The target is an immunity protein 40 domain-containing protein from Euryarchaeota.

Target sequence: MNRKYGFPSYFPEILLEKAVDLKEIGIYNYAWKSDESIATVEFLANNGFIILGGDVFSLNNEVIESTGDSWYFESENIREKATIDESKEQAVSYIEKYAKKNTDEEYIYSIVFEASK

Starting binder sequence: SRRRRRRAVEEVLRRVAEELAERAAGDPELYLSFILTARWYVRYYFVFGELPPPTEGVDDDPEFAEFAREHLGELLEEAARARR

The two are predicted to dock like this:
């Protein structure tokens, strides 16, 4: 399977099938609705990737727009080994809170990640 | 300290936003690409303590990469020192 946008070649097909490709707005990344984005975060974290943050877009009538909202992983000990689990927890918490607060529109979440080691 | 880091990140991005808008020349997709690239640099820096290496890819922009290394790196180092 060809790797796109830095995703590992073993990334689950089921998640890719549900992805929104942001290329149509000039962004080289995928985004997912909240549940699938959380699954993506968990998969990446379980496979050795630290979650650096993410960006939120709205998807209304097939139109993708940036909301301007985003999060950054904020490790207290930036010089110590940043824990993958910390980064996962912050990402999941942000997405859950955002989705719960904003129920009147469809939102999708892109994930920014990097190999931890 | 998370609140200070968040404010420092927001200030850095705010300070460069006008220049990013000018470089995009009214192209909203290009502006968004520049902003997301800047955010990626910020994210990488606050996790690894260094700017990301140059990446090979379809969205490489030599002028933006130069801007990011000269401006974002300096501002991020100042913000990190200030939160001490």
């Amino acid at each position: 399977m060809n790797r796109k946008y830095g995703f590992p070649s073993y990334f689950p097909e089921i998640l890719l099938e549900k992805a929104v490709d942001l290329k149509e707005i000039g962004i080289y990344n995928y985004a997912w609705k909240s549940d699938e984005s959380i699954a993506t975060v968990e998969f990446l974290a379980n496979n050795g990737f630290i979650i650096l943050g993410g960006d939120v877009f709205s998807l209304n009538n097939e139109v993708i727009e940036s909301t301007g909202d985003s999060w950054y992983f904020e490790s207290e000990n930036i010089r110590e080994k940043a824990t993958i689990d910390e980064s996962k927890e912050q990402a999941v918490s942000y997405i859950e809170k955002y989705a719960k607060k904003n129920t009147d529109e469809e939102y999708i979440y892109s994930i920014v990640f990097e190999a931890s080691k | 300290s998370r609140r200070r880091r968040r404010r420092a990140v927001e200030e850095v991005l705010r300070r460069v936003a006008e220049e990013l808008a000018e470089r995009a020349a009214g192209d909203p997709e290009l502006y968004l690409s520049f902003i997301l690239t800047a955010r990626w640099y910020v994210r990488y820096y606050f996790v690894f303590g260094e700017l990301p290496p140059p990446t090979e890819g379809v969205d490489d922009d030599p002028e933006f990469a130069e801007f990011a290394r000269e401006h974002l790196g300096e501002l991020l180092e100042e913000a990190a020192r200030a939160r001490r």

Every structure here is modeled, so read each binding effect as a prediction rather than a measurement.

## Candidate 1

Is predicted binding gained or reduced with the binder mutations p.Arg2Thr and p.Glu29Val? Neither; it is about unchanged, and the starting design remains the parent sequence.

In helix 1, Thr2 still rests against target Glu74 but loses arginine's hydrogen bond to its backbone. In helix 2, Val29 only grazes target Ile25, which glutamate packed against. Neither lost contact seems essential.

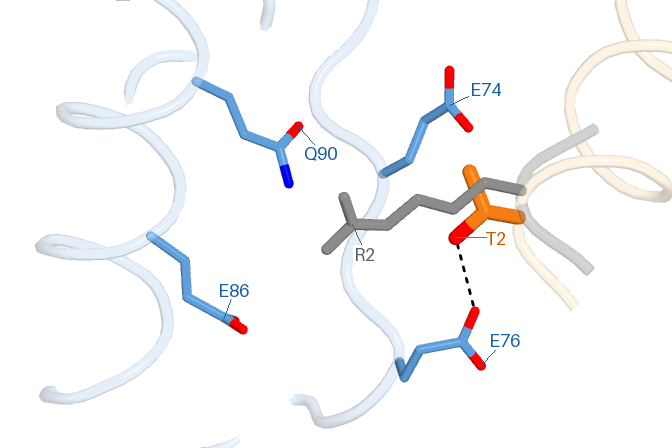
Position 2 with p.Arg2Thr (old side chain gray, new orange) beside target Glu74 and Glu76 (blue). Throughout, dashed lines are the polar contacts of just the one model drawn; the discussion ignores those that don't recur across predictions.

## Candidate 2

Would p.Arg3Gln, p.Glu29Ala and p.Arg43Asn tighten or loosen the modeled grip on the target? Loosen it greatly, so they are dropped.

The model cannot place this binder reliably. The likeliest cause is losing Arg43 in helix 2, which lies across target Leu52, Gly53, Gly54, Tyr72 and Val112, hydrogen-bonds to the Gly54 and Trp71 backbones, and forms a salt bridge with Asp55. Asparagine is short and uncharged.

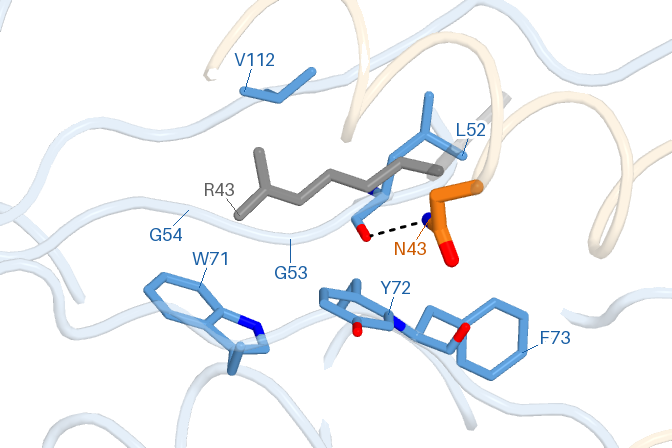
p.Arg43Asn near target Leu52, Gly54 and Tyr72.

## Candidate 3

Relative to the parent sequence, would p.Val9Arg, p.Glu29Gln and p.Thr55Arg be expected to raise or lower binding? Raise it substantially, and this becomes the parent sequence.

Arg9 keeps valine's packing on target Tyr72 and adds a salt bridge to Glu74. Loop residue 55, previously unengaged, hydrogen-bonds to the target's Tyr5 backbone, while Gln29 only brushes Ile25. Binder Arg2 also pairs with target Glu76. Added positive charge plausibly suits this acidic surface, though no mutation is tested alone.

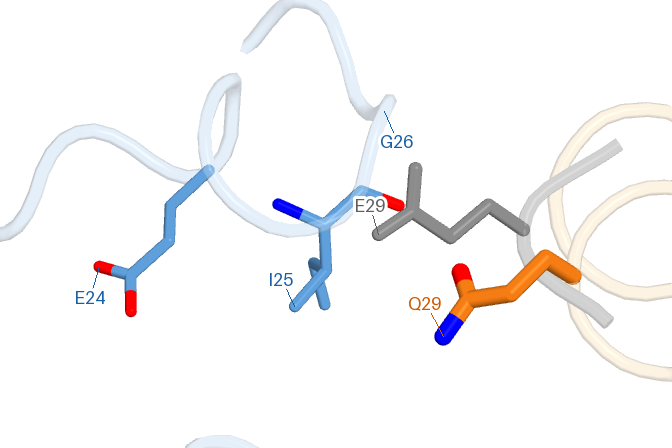
p.Glu29Gln beside target Glu24, Ile25 and Gly26.

## Candidate 4

Is the design a worse predicted binder than the parent sequence after p.Arg2Glu, p.Leu32Ala and p.Phe48Val? Yes, much worse, and it is set aside.

Glu2 replaces a salt bridge with negative charge close to target Glu74 and Glu76. On helix 2, Ala32 gives up leucine's packing on target Ile27 and Ser66, and Val48 loses phenylalanine's on Ile50 and Glu114. Repulsion and lost packing probably both contribute.

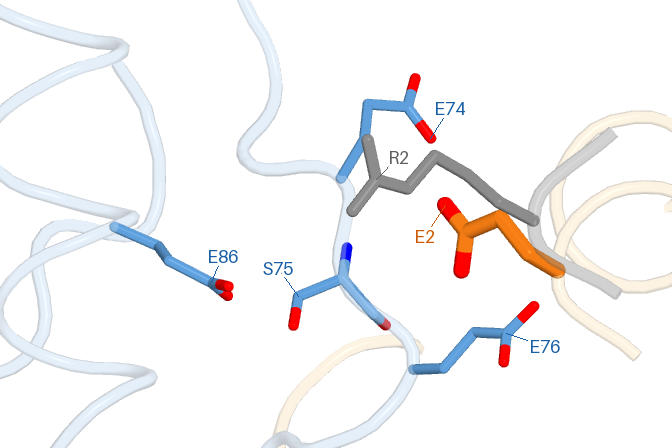
p.Arg2Glu beside target Glu74 and Glu76.

## Candidate 5

How does the candidate with p.Leu32Ile and p.Val42Ile fare against the target, compared with the parent sequence? It is predicted to fare worse and is not kept.

Ile32 still meets target Ile27 and Ser66, and residue 42 hardly reaches Tyr72 either way. The contacts do not explain the decline.

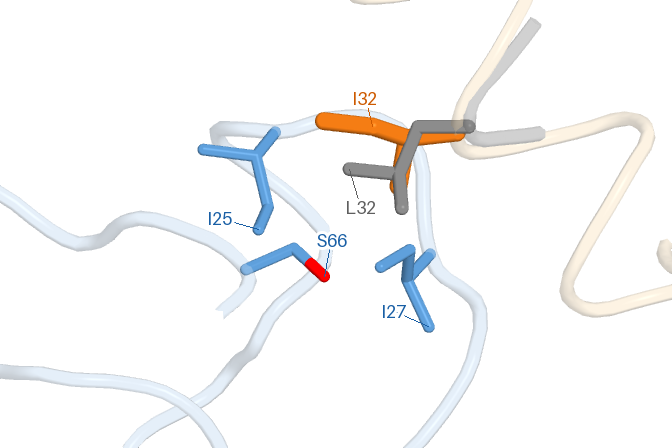
p.Leu32Ile near target Ile27 and Ser66.

## Candidate 6

Is computed binding gained or reduced with p.Leu13Met and p.Trp40Arg? Gained, and both enter the parent sequence.

Met13, in helix 1, has less contact with target Tyr72 than leucine had. Arg40, in helix 2, retains tryptophan's packing on target Val112 but releases Leu52, which binder Tyr44 now covers. The acidic target may welcome another positive charge, although Arg40 shows no salt bridge.

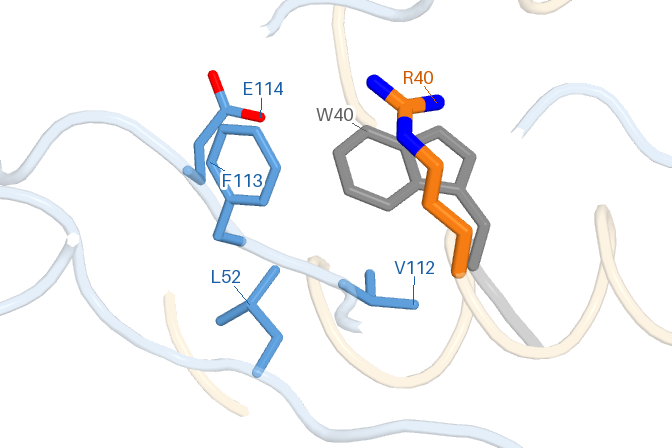
p.Trp40Arg near target Leu52, Val112 and Glu114.

## Candidate 7

Would p.Arg2Glu and p.Arg43His tighten or loosen the predicted grip? Loosen it sharply; the parent sequence stands.

Glu2 again crowds the target's acidic loop. His43 reaches target Leu52 and Tyr72 but loses the Asp55 salt bridge and the hydrogen bonds to Gly54 and Trp71. Histidine appears to lack the reach and charge needed, though either mutation could hurt.

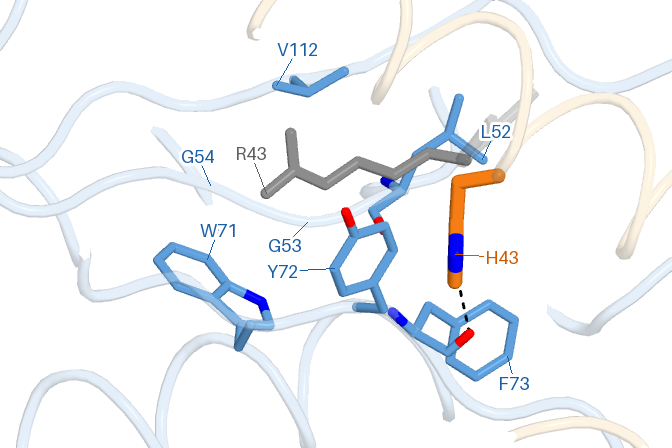
p.Arg43His among target Leu52, Gly54, Trp71 and Tyr72.

## Candidate 8

Would p.Gln29Asn, p.Leu32Ile and p.Tyr44Glu be expected to raise or lower binding relative to the parent sequence? Lower it greatly, so none is retained.

Glu44 keeps tyrosine's packing on target Leu52 and Glu114, but loses a hydrogen bond to Lys117 and sets its charge beside Glu114, a probable penalty. Asn29 withdraws from target Ile25, while Ile32 keeps leucine's partners.

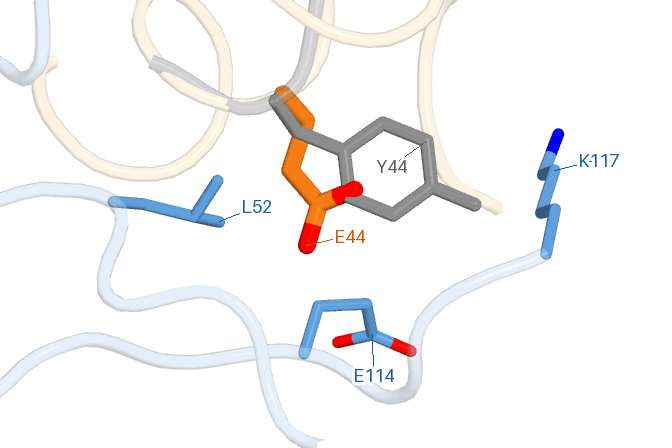
p.Tyr44Glu with target Leu52, Glu114 and Lys117.

## Candidate 9

Do p.Met13Leu and p.Asp61Asn make this a worse binder than the parent sequence? No, it is predicted to bind about the same, and the parent sequence stays.

Leu13 restores packing on target Tyr72, and loop residue 61 has no stable target contact in either form. This hints that Arg40 mattered more than Met13 in candidate 6.

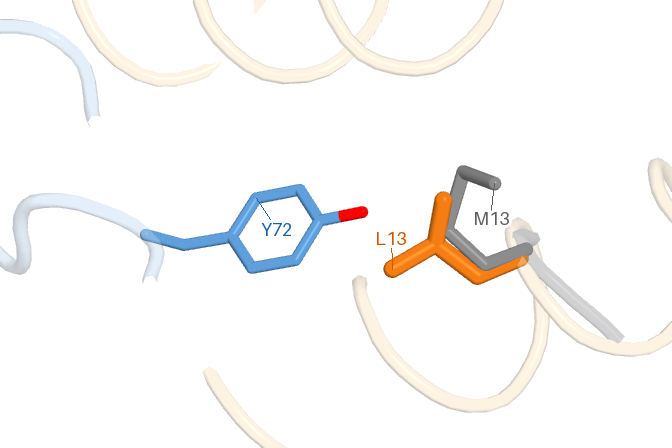
p.Met13Leu beside target Tyr72.

## Candidate 10

How do p.Arg2Asn, p.Arg6Lys and p.Arg43Lys fare against the parent sequence? Worse in the prediction, so they are discarded.

Asn2 and Lys6 lose salt bridges to target Glu76 and Glu74, respectively. Lys43 preserves arginine's packing and Asp55 salt bridge, but trades both backbone hydrogen bonds for a bond to target Ser70. Retaining length and charge may explain why this decline is milder than with Asn43 or His43.

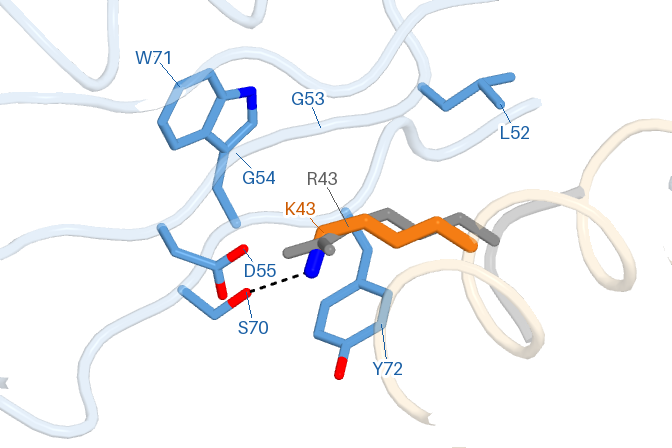
p.Arg43Lys near target Gly54, Asp55 and Ser70.

## Candidate 11

Is modeled binding gained or reduced with p.Arg2Glu, p.Leu32Asp and p.Arg43Phe? Reduced severely, leaving the parent sequence in place.

No dependable binding arrangement emerges. Plausibly, Glu2 repels the target's acidic loop, Asp32 suits the hydrophobic target Ile27 poorly, and Phe43 cannot supply arginine's polar bonds.

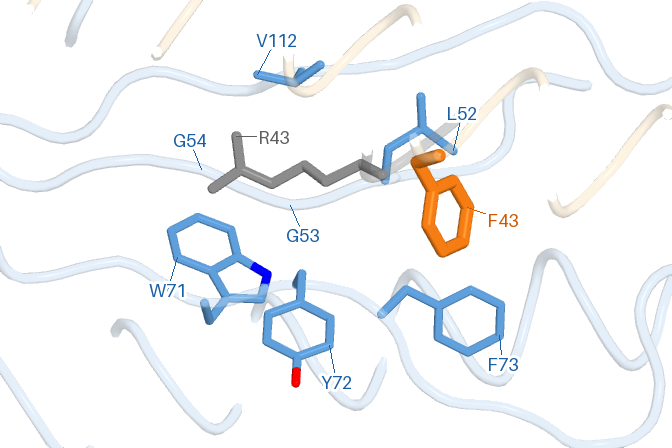
p.Arg43Phe near target Leu52, Gly54 and Tyr72.

## Candidate 12

Would p.Met13Leu and p.His71Tyr tighten or loosen the computed grip? Neither, likely, and they are not adopted.

Leucine again packs on target Tyr72 without evident benefit over methionine. Binder residue 71, in helix 3, makes no lasting target contact before or after.

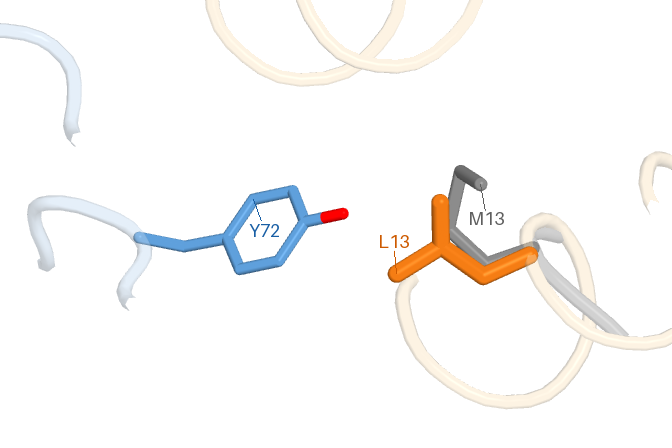
p.Met13Leu next to target Tyr72.

## Candidate 13

Relative to the parent sequence, should we expect p.Leu32Asp, p.Ser33Asp and p.Val58Ala to raise or lower binding? Lower it, most likely, so they are left behind.

Asp32 abandons target Ile27 and Ser66, Asp33 loses serine's hydrogen bond to the Gly26 backbone, and Ala58 loses a faint touch on Tyr28. Two carboxylates probably suit this largely nonpolar stretch poorly.

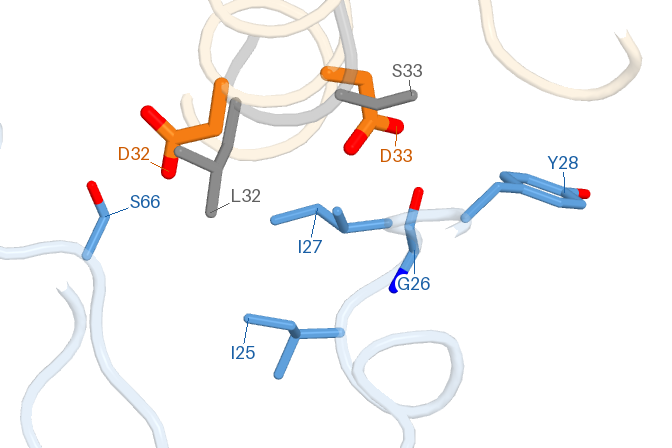
p.Ser33Asp and p.Leu32Asp beside target Gly26, Ile27 and Ser66.

## Candidate 14

Is this a worse binder than the parent sequence after p.Arg2Lys, p.Ser33Ala and p.His71Tyr? No, it is predicted to bind better and becomes the parent sequence.

Lys2 stays against target Glu74 but loses the Glu76 salt bridge, Ala33 gives up the hydrogen bond to Gly26, and Tyr71 remains unengaged. These contacts do not account for the gain. Alanine might help by stabilizing helix 2.

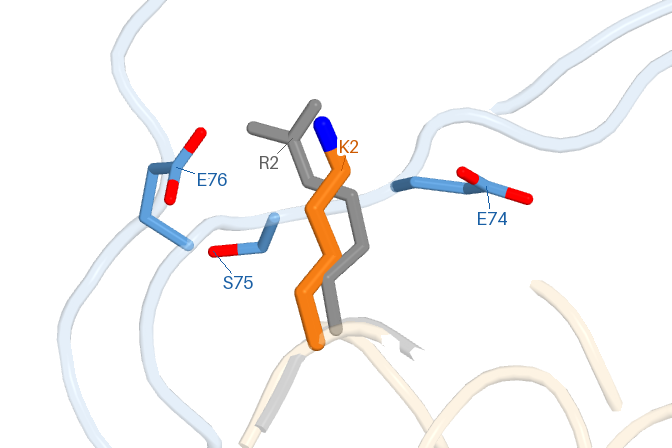
p.Arg2Lys beside target Glu74, Ser75 and Glu76.

## Candidate 15

How does the candidate carrying p.Leu32Glu, p.Arg39Ile and p.Val47Trp compare with the parent sequence? It is predicted to fare far worse and is dropped.

Glu32 hydrogen-bonds to target Ser66 but leaves Ile27, and Ile39 exchanges the Asp55 salt bridge for packing on Tyr72. Trp47 extends beyond valine's partner, target Leu52, to Ile50, Phe73 and Ile78, among others. Its bulk may displace neighbors, since binder Tyr44 and Phe48 lose packing.

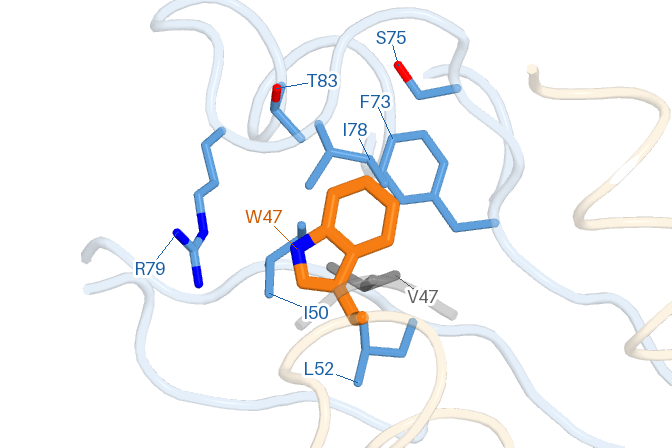
p.Val47Trp among target Ile50, Leu52, Phe73 and Ile78.

## Candidate 16

Is predicted binding gained or reduced with p.Ala33Ile, p.Arg39Ile and p.Phe46Ile? Reduced, so the parent sequence holds.

Ile33 packs on target Gly26, and residue 46 remains peripheral. Ile39 again swaps the Asp55 salt bridge for contact with Tyr72, and binder Arg55 loses its pairing with target Glu114. The new packing apparently cannot repay the lost charge pairs.

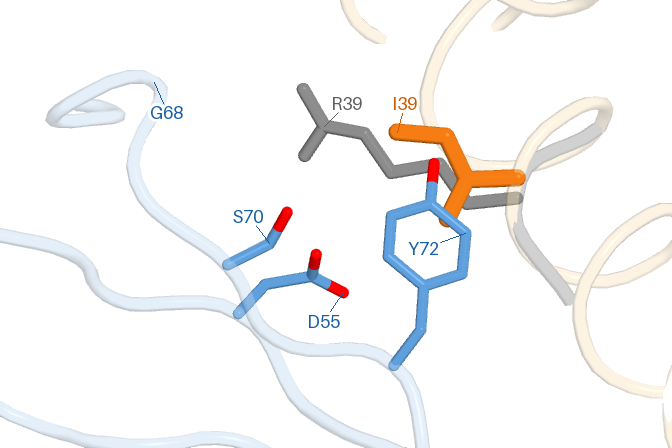
p.Arg39Ile near target Asp55 and Tyr72.

## Candidate 17

Would p.Met13Ser and p.Glu50Leu tighten or loosen the modeled grip? Loosen it drastically, and neither is kept.

The binder's placement becomes uncertain. In the parent sequence, Met13 packs on target Tyr72 and loop residue Glu50 pairs with target Lys117. Serine is probably too small for the first role, and leucine lacks the charge for the second.

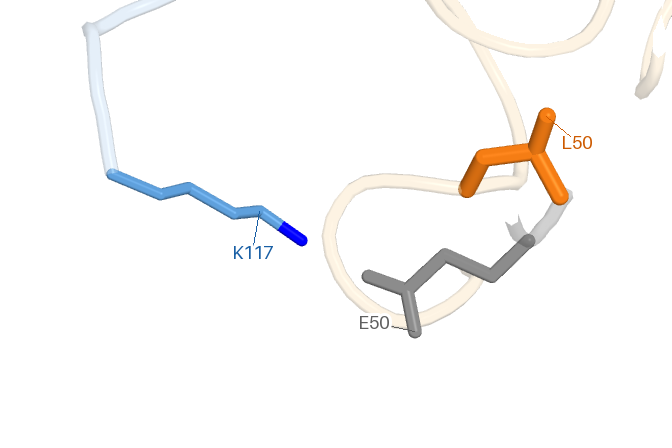
p.Glu50Leu near target Lys117, with the candidate overlaid on the parent sequence's pose.

## Candidate 18

Would p.Met13Ala, p.Arg40Val and p.Gly57Val be expected to raise or lower binding relative to the parent sequence? Lower it by a wide margin, so they are not carried forward.

Ala13 no longer reaches target Tyr72. Val40 keeps the Val112 contact but removes a positive charge. Val57 gains packing on target Tyr28, though replacing glycine may strain the binder's loop. Together with candidate 17, this suggests position 13 needs bulk.

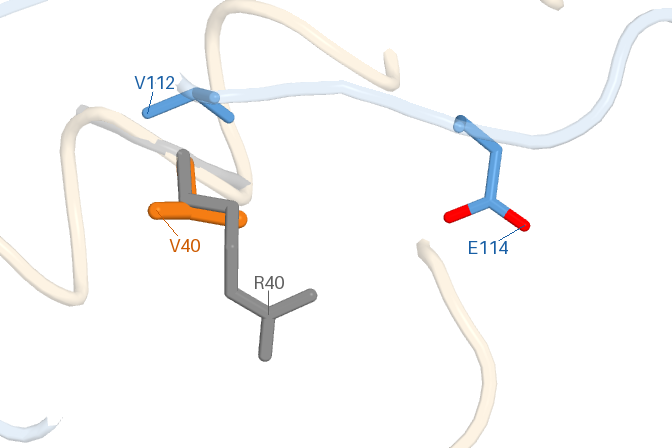
p.Arg40Val near target Val112 and Glu114.

## What the predictions favor

Candidate 14 is the best overall, with a confidently modeled interface and far better predicted binding than the start. It carries p.Arg2Lys, p.Val9Arg, p.Leu13Met, p.Glu29Gln, p.Ser33Ala, p.Trp40Arg, p.Thr55Arg and p.His71Tyr.

Final binder sequence: SKRRRRRAREEVMRRVAEELAERAAGDPQLYLAFILTARRYVRYYFVFGELPPPREGVDDDPEFAEFAREYLGELLEEAARARR

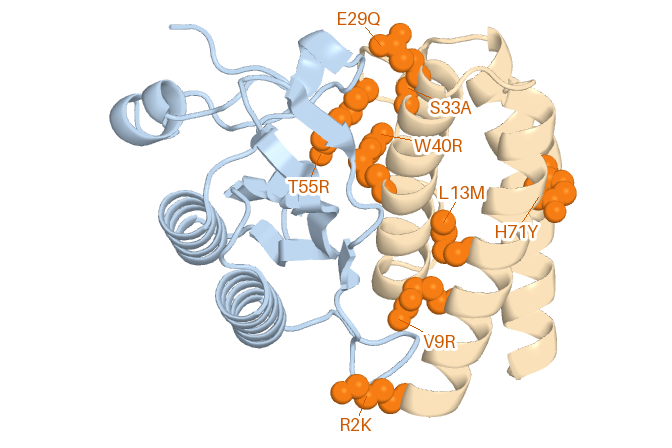
The final complex, with the target pale blue, the binder pale orange and side chains changed from the start as orange spheres.

Although mutations were always tested in groups, the predictions favor a binder anchored by Arg43, whose length, charge and hydrogen bonds suit the target's strands around Gly54 and Asp55. They favor positive residues facing acidic ones: binder Lys2, Arg6 and Arg9 at target Glu74, Arg39 at Asp55, and Arg55 at Glu114. Binder Glu50 supplies the opposite charge for target Lys117.

Packing is best served by binder Met13 or Leu13 on target Tyr72, Leu32 and Leu36 on Ile27, Arg40 on Val112, Tyr44 and Val47 on Leu52, and Phe48 on Ile50. The predictions argue against acidic residues at binder positions 2, 32 and 44, small ones at 13, isoleucine at 39, tryptophan at 47, and every tested replacement of Leu32 or Arg43.